The starting design is a helical minibinder of 94 residues, modelled against thioredoxin from Roseburia porci.

Target sequence: MVELTKKIFEEQVLMSKIPVMILFYRKEDAECTKLLESAERIADKMQDKAKICKVDVDQEIALALNYQVMDLPLVVFMNYGIFQERIQGNTEEEILLEKLQKLCDCQGTQQIHF

Starting binder sequence: SEERKERLWQRVIDLFKRLYHSPSGEFRREVERIARKHGIPPEELLVVGVRQAGEVIEESGLETPREVLELLAGMPNLAPPYRELYRAALRHMN

A model of the two together, with the target as the first chain:
Amino acid sequence: MVELTKKIFEEQVLMSKIPVMILFYRKEDAECTKLLESAERIADKMQDKAKICKVDVDQEIALALNYQVMDLPLVVFMNYGIFQERIQGNTEEEILLEKLQKLCDCQGTQQIHF
Amino acid sequence: SEERKERLWQRVIDLFKRLYHSPSGEFRREVERIARKHGIPPEELLVVGVRQAGEVIEESGLETPREVLELLAGMPNLAPPYRELYRAALRHMN
């Protein structure tokens, strides 16, 4: 699972050609800890099909502000650098997997040629 | 409504094809310049660009390729090569 900073955000998220799930979290928060554990399992399951990332909101204040992070935990889904969905609060691992798989499937593998 | 979004996305793809293959070559040269500047193959820049457009179209309310490109060009969290691409497309569309 990738720890995001402002420095690598463009490369890791905005330039990504696969779905990205971002968990905004605070250290020593019980609900965030639960969701981080789910996110690690999701990262193992998704492998190269999606990128699973986390942002420490106390270290990355500008990123948190840019995504209007207020209450934690927060999950944000991105695809091709475009915002897709946000989910507030603790959420079941299976629900997050389903949303990621849908993003992987929606674009398919159809080739576009110019 | 899903068919509408697919048709709009296809119109954006067709617009990029028309501009890129235009006899003037003006848009093609801009794409090649942006690609060189950012170290991205020109084909990749175009493919990812239309994929981003597809993602934005899923958010509904957009009806024309111009509206799609204007939204994309104005997005605050877009990587620079794609913002440059959409601005170039807007300059060259009729």

The binder's third helix lies across the target's Lys17, Tyr80 and Ile82. Together with the first helix, it also surrounds Ile112 and Phe114 in the target's tail, while the fifth helix and nearby loops meet the target's Met15. All structures and outcomes here are computed, with a model's interface score standing in for binding measurements.

## Position 50

Binder Val50 rests against the target's Ile112 and Phe114. What does V50F do to the design?

The variant is far inferior by the score, and the model cannot place it on the target with confidence. A phenyl ring may be too large for the space valine fills.

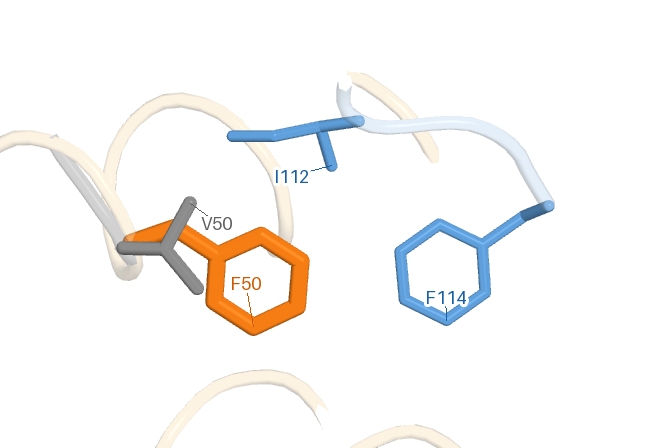
V50F beside target Ile112 and Phe114, with the old side chain gray, the new one orange and target residues blue. Here and below, any dashes link polar atoms that lie close in one sampled model; the text goes by what most predictions agree on, which may be fewer bonds.

## Position 80

Binder Pro80, in the fifth helix, only grazes the target's Glu10. How does P80M compare?

The score is essentially unchanged. Methionine also just brushes Glu10, probably having little to offer a carboxylate. Elsewhere, binder Glu43 loses its hydrogen bond to the target's Phe114 backbone.

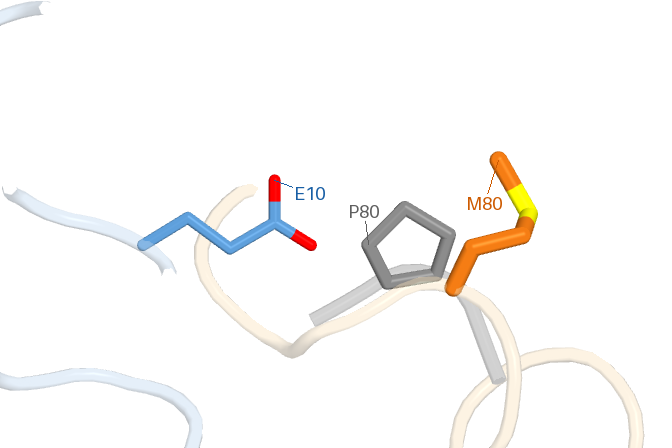
P80M with target Glu10.

## Position 80 again

What happens with P80R, at the same proline on the edge of target Glu10?

The modelled interaction gets stronger, and this variant becomes the running best. Arg80 forms a salt bridge with Glu10 and hydrogen-bonds to it through its own backbone. Since methionine brought no gain, the positive charge is the likely reason. Binder Glu55 loses a hydrogen bond to target Gln107, and binder Tyr82 its contact with target Met15.

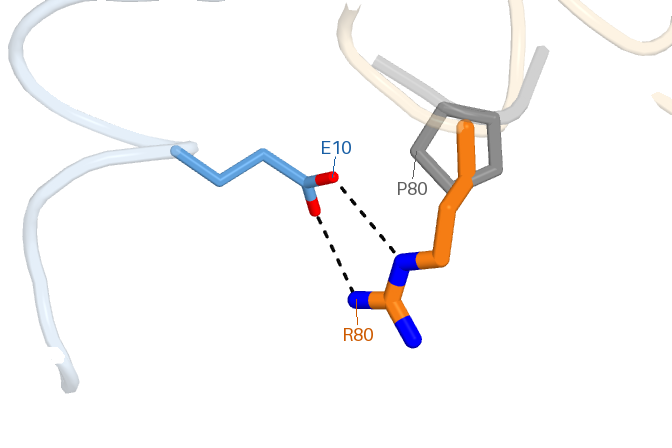
P80R with target Glu10.

## Position 59

Binder Glu59, in the third helix, makes only faint contact with target Gln84. What follows from E59Q?

It is superior by the score and is carried forward. Gln59 hydrogen-bonds to the backbone of target Phe83. An amide can donate a hydrogen bond where a carboxylate cannot, which plausibly suits this target strand.

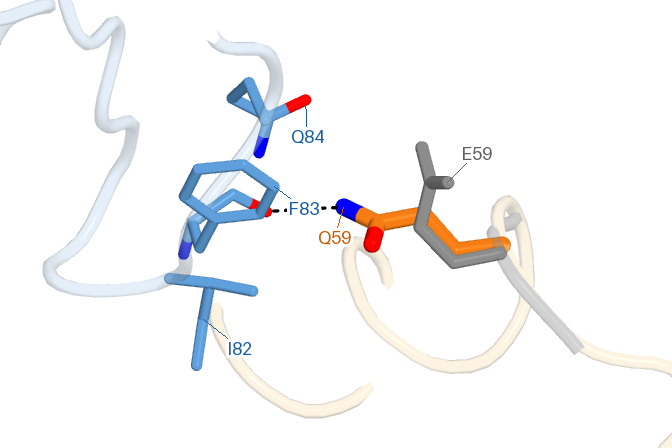
E59Q with target Ile82, Phe83 and Gln84.

## Position 43

In the running best, binder Glu43 merely skims the target's Ile112, His113 and Phe114. How does E43D fare?

The score holds level, so Glu43 stays. The shorter aspartate has no lasting target contact, suggesting that glutamate contributes little. Elsewhere, binder Pro81 gains contact with target Met15.

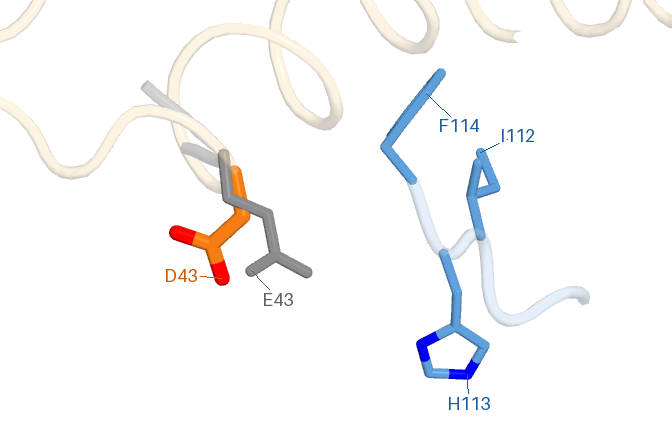
E43D with target Ile112, His113 and Phe114.

## Position 55

Binder Glu55 hydrogen-bonds to target Asn79 and Gln84 and lies against Asn79 and Ile82. What is the effect of E55I?

The modelled interaction gets stronger, making this the running best. Ile55 gives up the hydrogen bonds but nestles against target Asn79, Tyr80 and Ile82. This partly nonpolar patch probably prefers a hydrocarbon to a charge. Binder Pro81 also gains contact with target Met15, while binder Val56 leaves target Ile82.

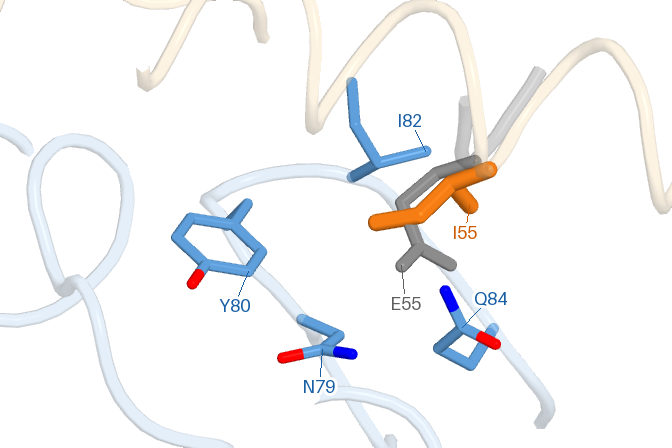
E55I with target Asn79, Tyr80, Ile82 and Gln84.

## Position 40

Binder Ile40 sits in a loop, against target Met15. Where does I40L leave the design?

The score is about the same, and the edit is not kept. Leucine meets Met15 too, so either branched shape seems to serve, although binder Tyr82 loses contact with that methionine.

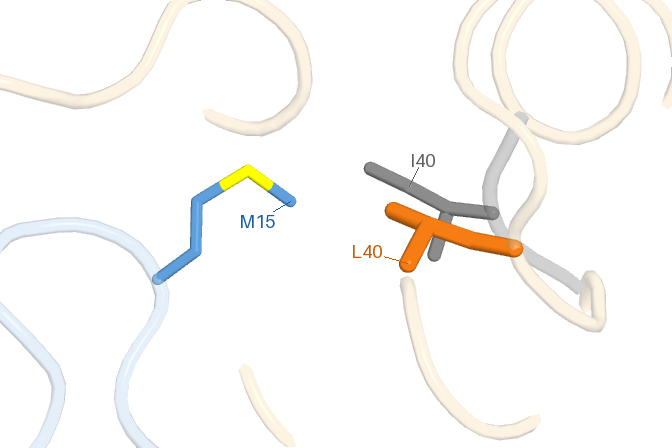
I40L with target Met15.

## Position 52

Binder Gln52 hydrogen-bonds to the backbone of target Tyr80 and presses against Tyr80 and Ile82. What does Q52F do?

By the score it is far inferior, and no reliable bound arrangement emerges. The rigid ring cannot supply that hydrogen bond and may also fit poorly.

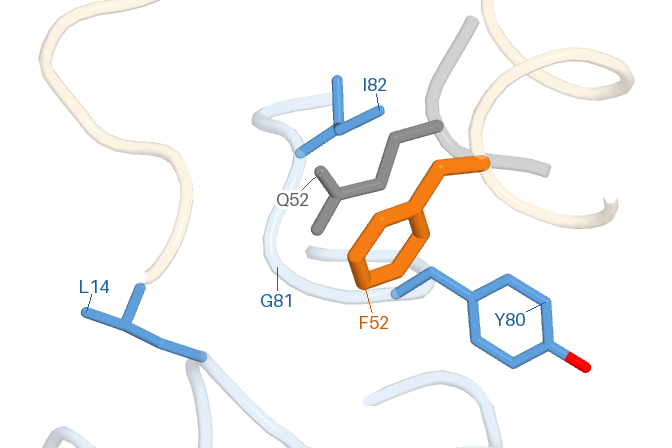
Q52F with target Leu14, Tyr80, Gly81 and Ile82.

## Proline at 52

How does Q52P compare, replacing the same glutamine and its bond to target Tyr80?

The modelled interaction gets much weaker. Proline still touches target Tyr80 and Ile82 but makes no hydrogen bond, and it may distort the third helix. Binder Val50 loses target Ile112, while binder Val56 regains target Ile82.

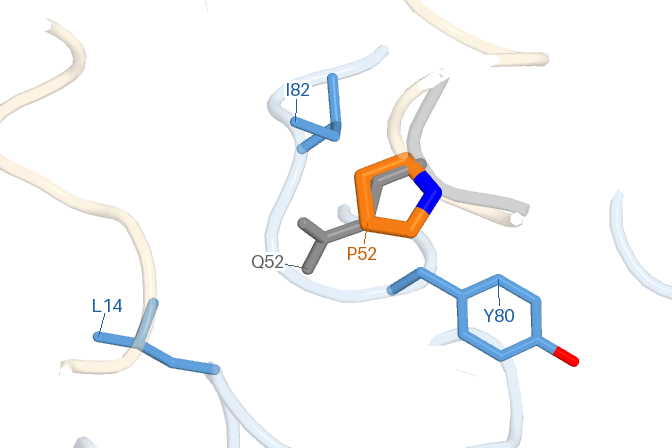
Q52P with target Leu14, Tyr80 and Ile82.

## Arginine at 52

And what of Q52R, at this glutamine beside target Tyr80 and Ile82?

It roughly ties with the running best, which stays as it is. Arginine hydrogen-bonds to the backbones of target Tyr80 and Leu14, so a long, flexible donor can apparently stand in for glutamine. It drops the Ile82 contact, which binder Val56 picks up, and binder Ile40 and Glu44 pack less against target Met15 and Lys17, respectively.

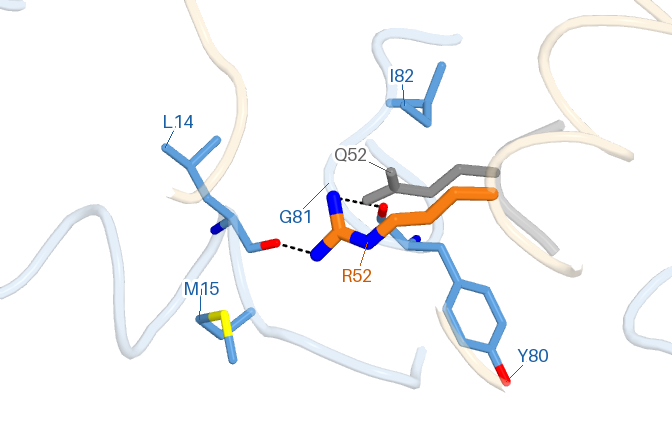
Q52R with target Leu14, Met15, Tyr80, Gly81 and Ile82.

## Position 43 again

Binder Glu43 hovers near target Ile112, His113 and Phe114. What comes of reversing its charge with E43R?

The score hardly moves, and the edit is set aside. Arginine only grazes Phe114. With both charges tolerated, this position appears peripheral.

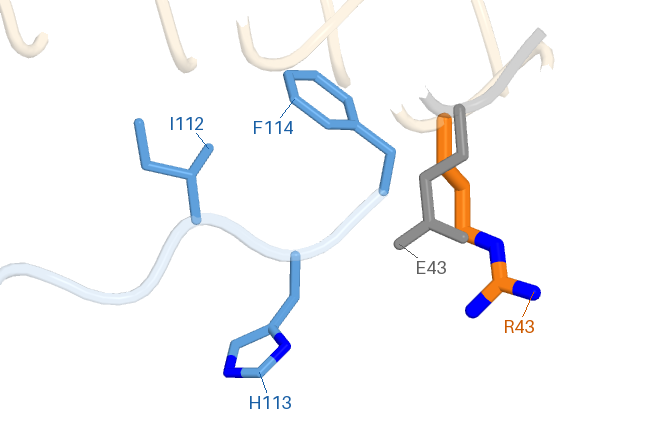
E43R with target Ile112, His113 and Phe114.

## Asparagine at 52

Q52N shortens by one carbon the binder side chain that bonds to target Tyr80 and touches Ile82. What is the result?

This variant is far inferior by the score. Asparagine keeps only the Ile82 contact, its amide probably falling short of Tyr80. All three replacements lacking that backbone hydrogen bond fare badly, which suggests that a donor with enough reach is needed.

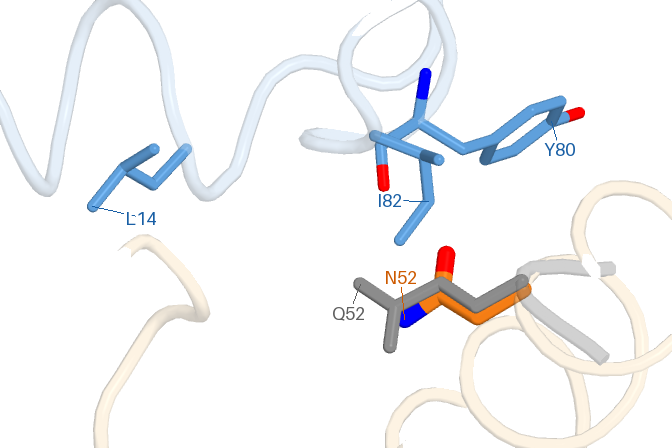
Q52N with target Leu14, Tyr80 and Ile82.

## Position 55 again

Binder Ile55 lies against target Asn79, Tyr80 and Ile82. How does I55S perform?

The modelled interaction gets weaker, so isoleucine remains. Serine touches Ile82 and hydrogen-bonds to target Gln84 but loses Asn79 and Tyr80. As with glutamate, polar bonding seems to be worth less here than nonpolar coverage.

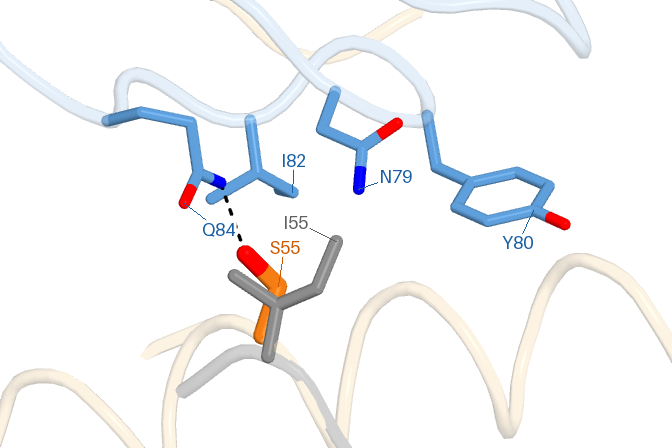
I55S with target Asn79, Tyr80, Ile82 and Gln84.

## Position 51

Binder Arg51 leans on target Tyr80 and hydrogen-bonds to the backbone of target Gln110. What does R51F change?

The score stays much the same, and Arg51 is retained. Phenylalanine loses the hydrogen bond but touches both Tyr80 and target Ile112, while binder Tyr20 reaches target Phe114. The main feature preserved is contact with Tyr80, which may be what counts.

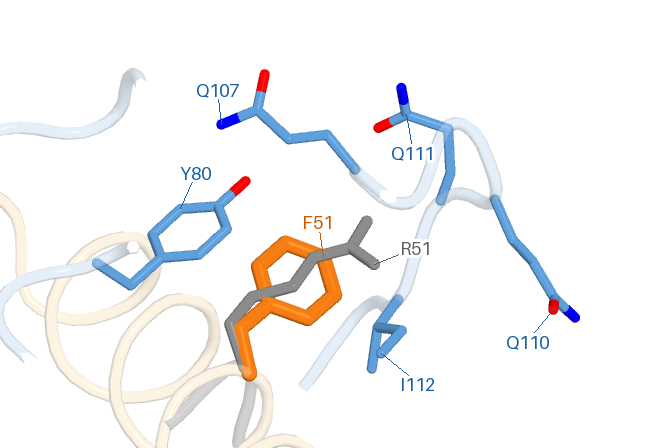
R51F with target Tyr80, Gln107, Gln110, Gln111 and Ile112.

## Position 82

Binder Tyr82, in the fifth helix, touches target Met15 in the running best. How does Y82L measure up?

It scores about equally and is not adopted. Leucine also meets Met15, so a ring seems unnecessary. Binder Ile40 and Pro81 lose that methionine, while binder Val48 gains it and binder Val56 gains target Ile82.

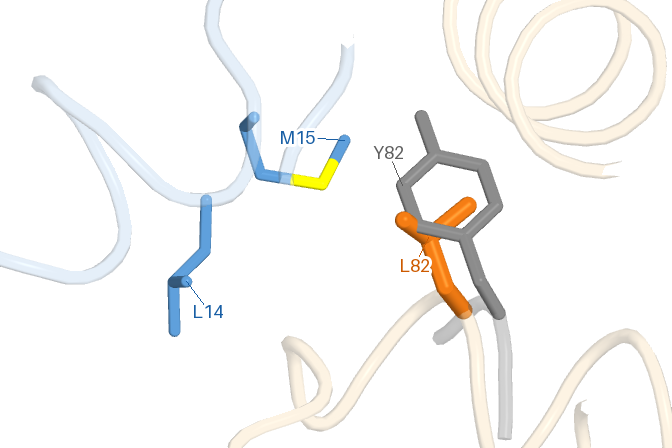
Y82L with target Leu14 and Met15.

## Position 51 again

R51K replaces the binder arginine that contacts target Tyr80 and the Gln110 backbone. What happens?

There is no real change in the score, and the running best stands. Lysine keeps the Tyr80 contact without the hydrogen bond, again suggesting that this bond is dispensable. Binder Gln52 packs less against Tyr80.

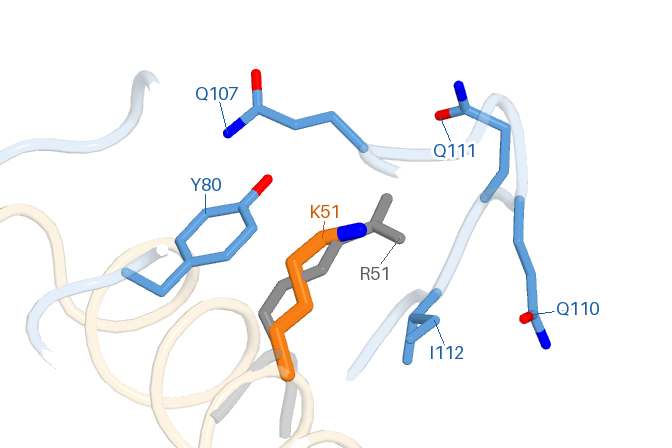
R51K with target Tyr80, Gln107, Gln110, Gln111 and Ile112.

## Position 13

Binder Ile13, in the first helix, rests on target Ile112. What is the effect of I13R?

The score remains level, and the edit is not kept. Arginine only brushes Ile112 and Phe114, but binder Arg51 now meets Ile112, perhaps compensating. Binder Gln52 packs less against target Tyr80.

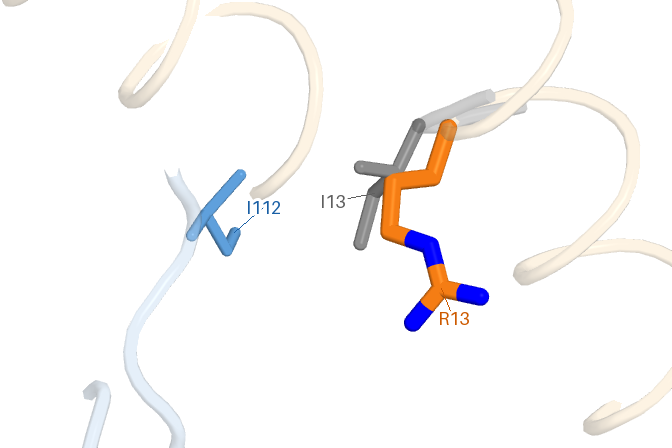
I13R with target Ile112.

## What the target wants

The best design overall carries P80R, E59Q and E55I. It is far superior to the start by the score, and its interface is predicted with confidence.

Final binder sequence: SEERKERLWQRVIDLFKRLYHSPSGEFRREVERIARKHGIPPEELLVVGVRQAGIVIEQSGLETPREVLELLAGMPNLARPYRELYRAALRHMN

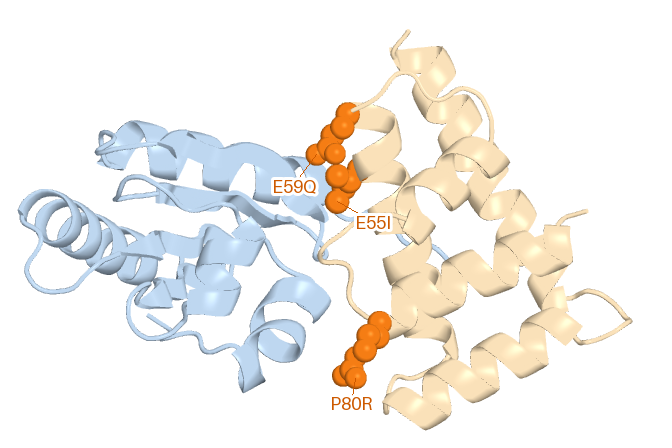
The final complex, with the target pale blue, the binder pale orange and side chains that differ from the start as orange spheres.

The predictions favor a third helix matched to the target's stretch from Asn79 to Phe83. Binder position 52 needs a donor long enough to reach the target's Tyr80 backbone, such as glutamine or arginine. Position 55 does best with nonpolar isoleucine against target Tyr80 and Ile82, and position 59 with an amide facing the target's Phe83 backbone. Away from that helix, arginine at binder position 80 complements target Glu10.

The predictions also favor keeping compact valine at binder position 50, against the target's Ile112 and Phe114. Binder positions 13, 40, 43, 51 and 82 tolerate the replacements tried, with no predicted gain. The choices to avoid are phenylalanine at 50, phenylalanine, proline or asparagine at 52, and serine or glutamate at 55.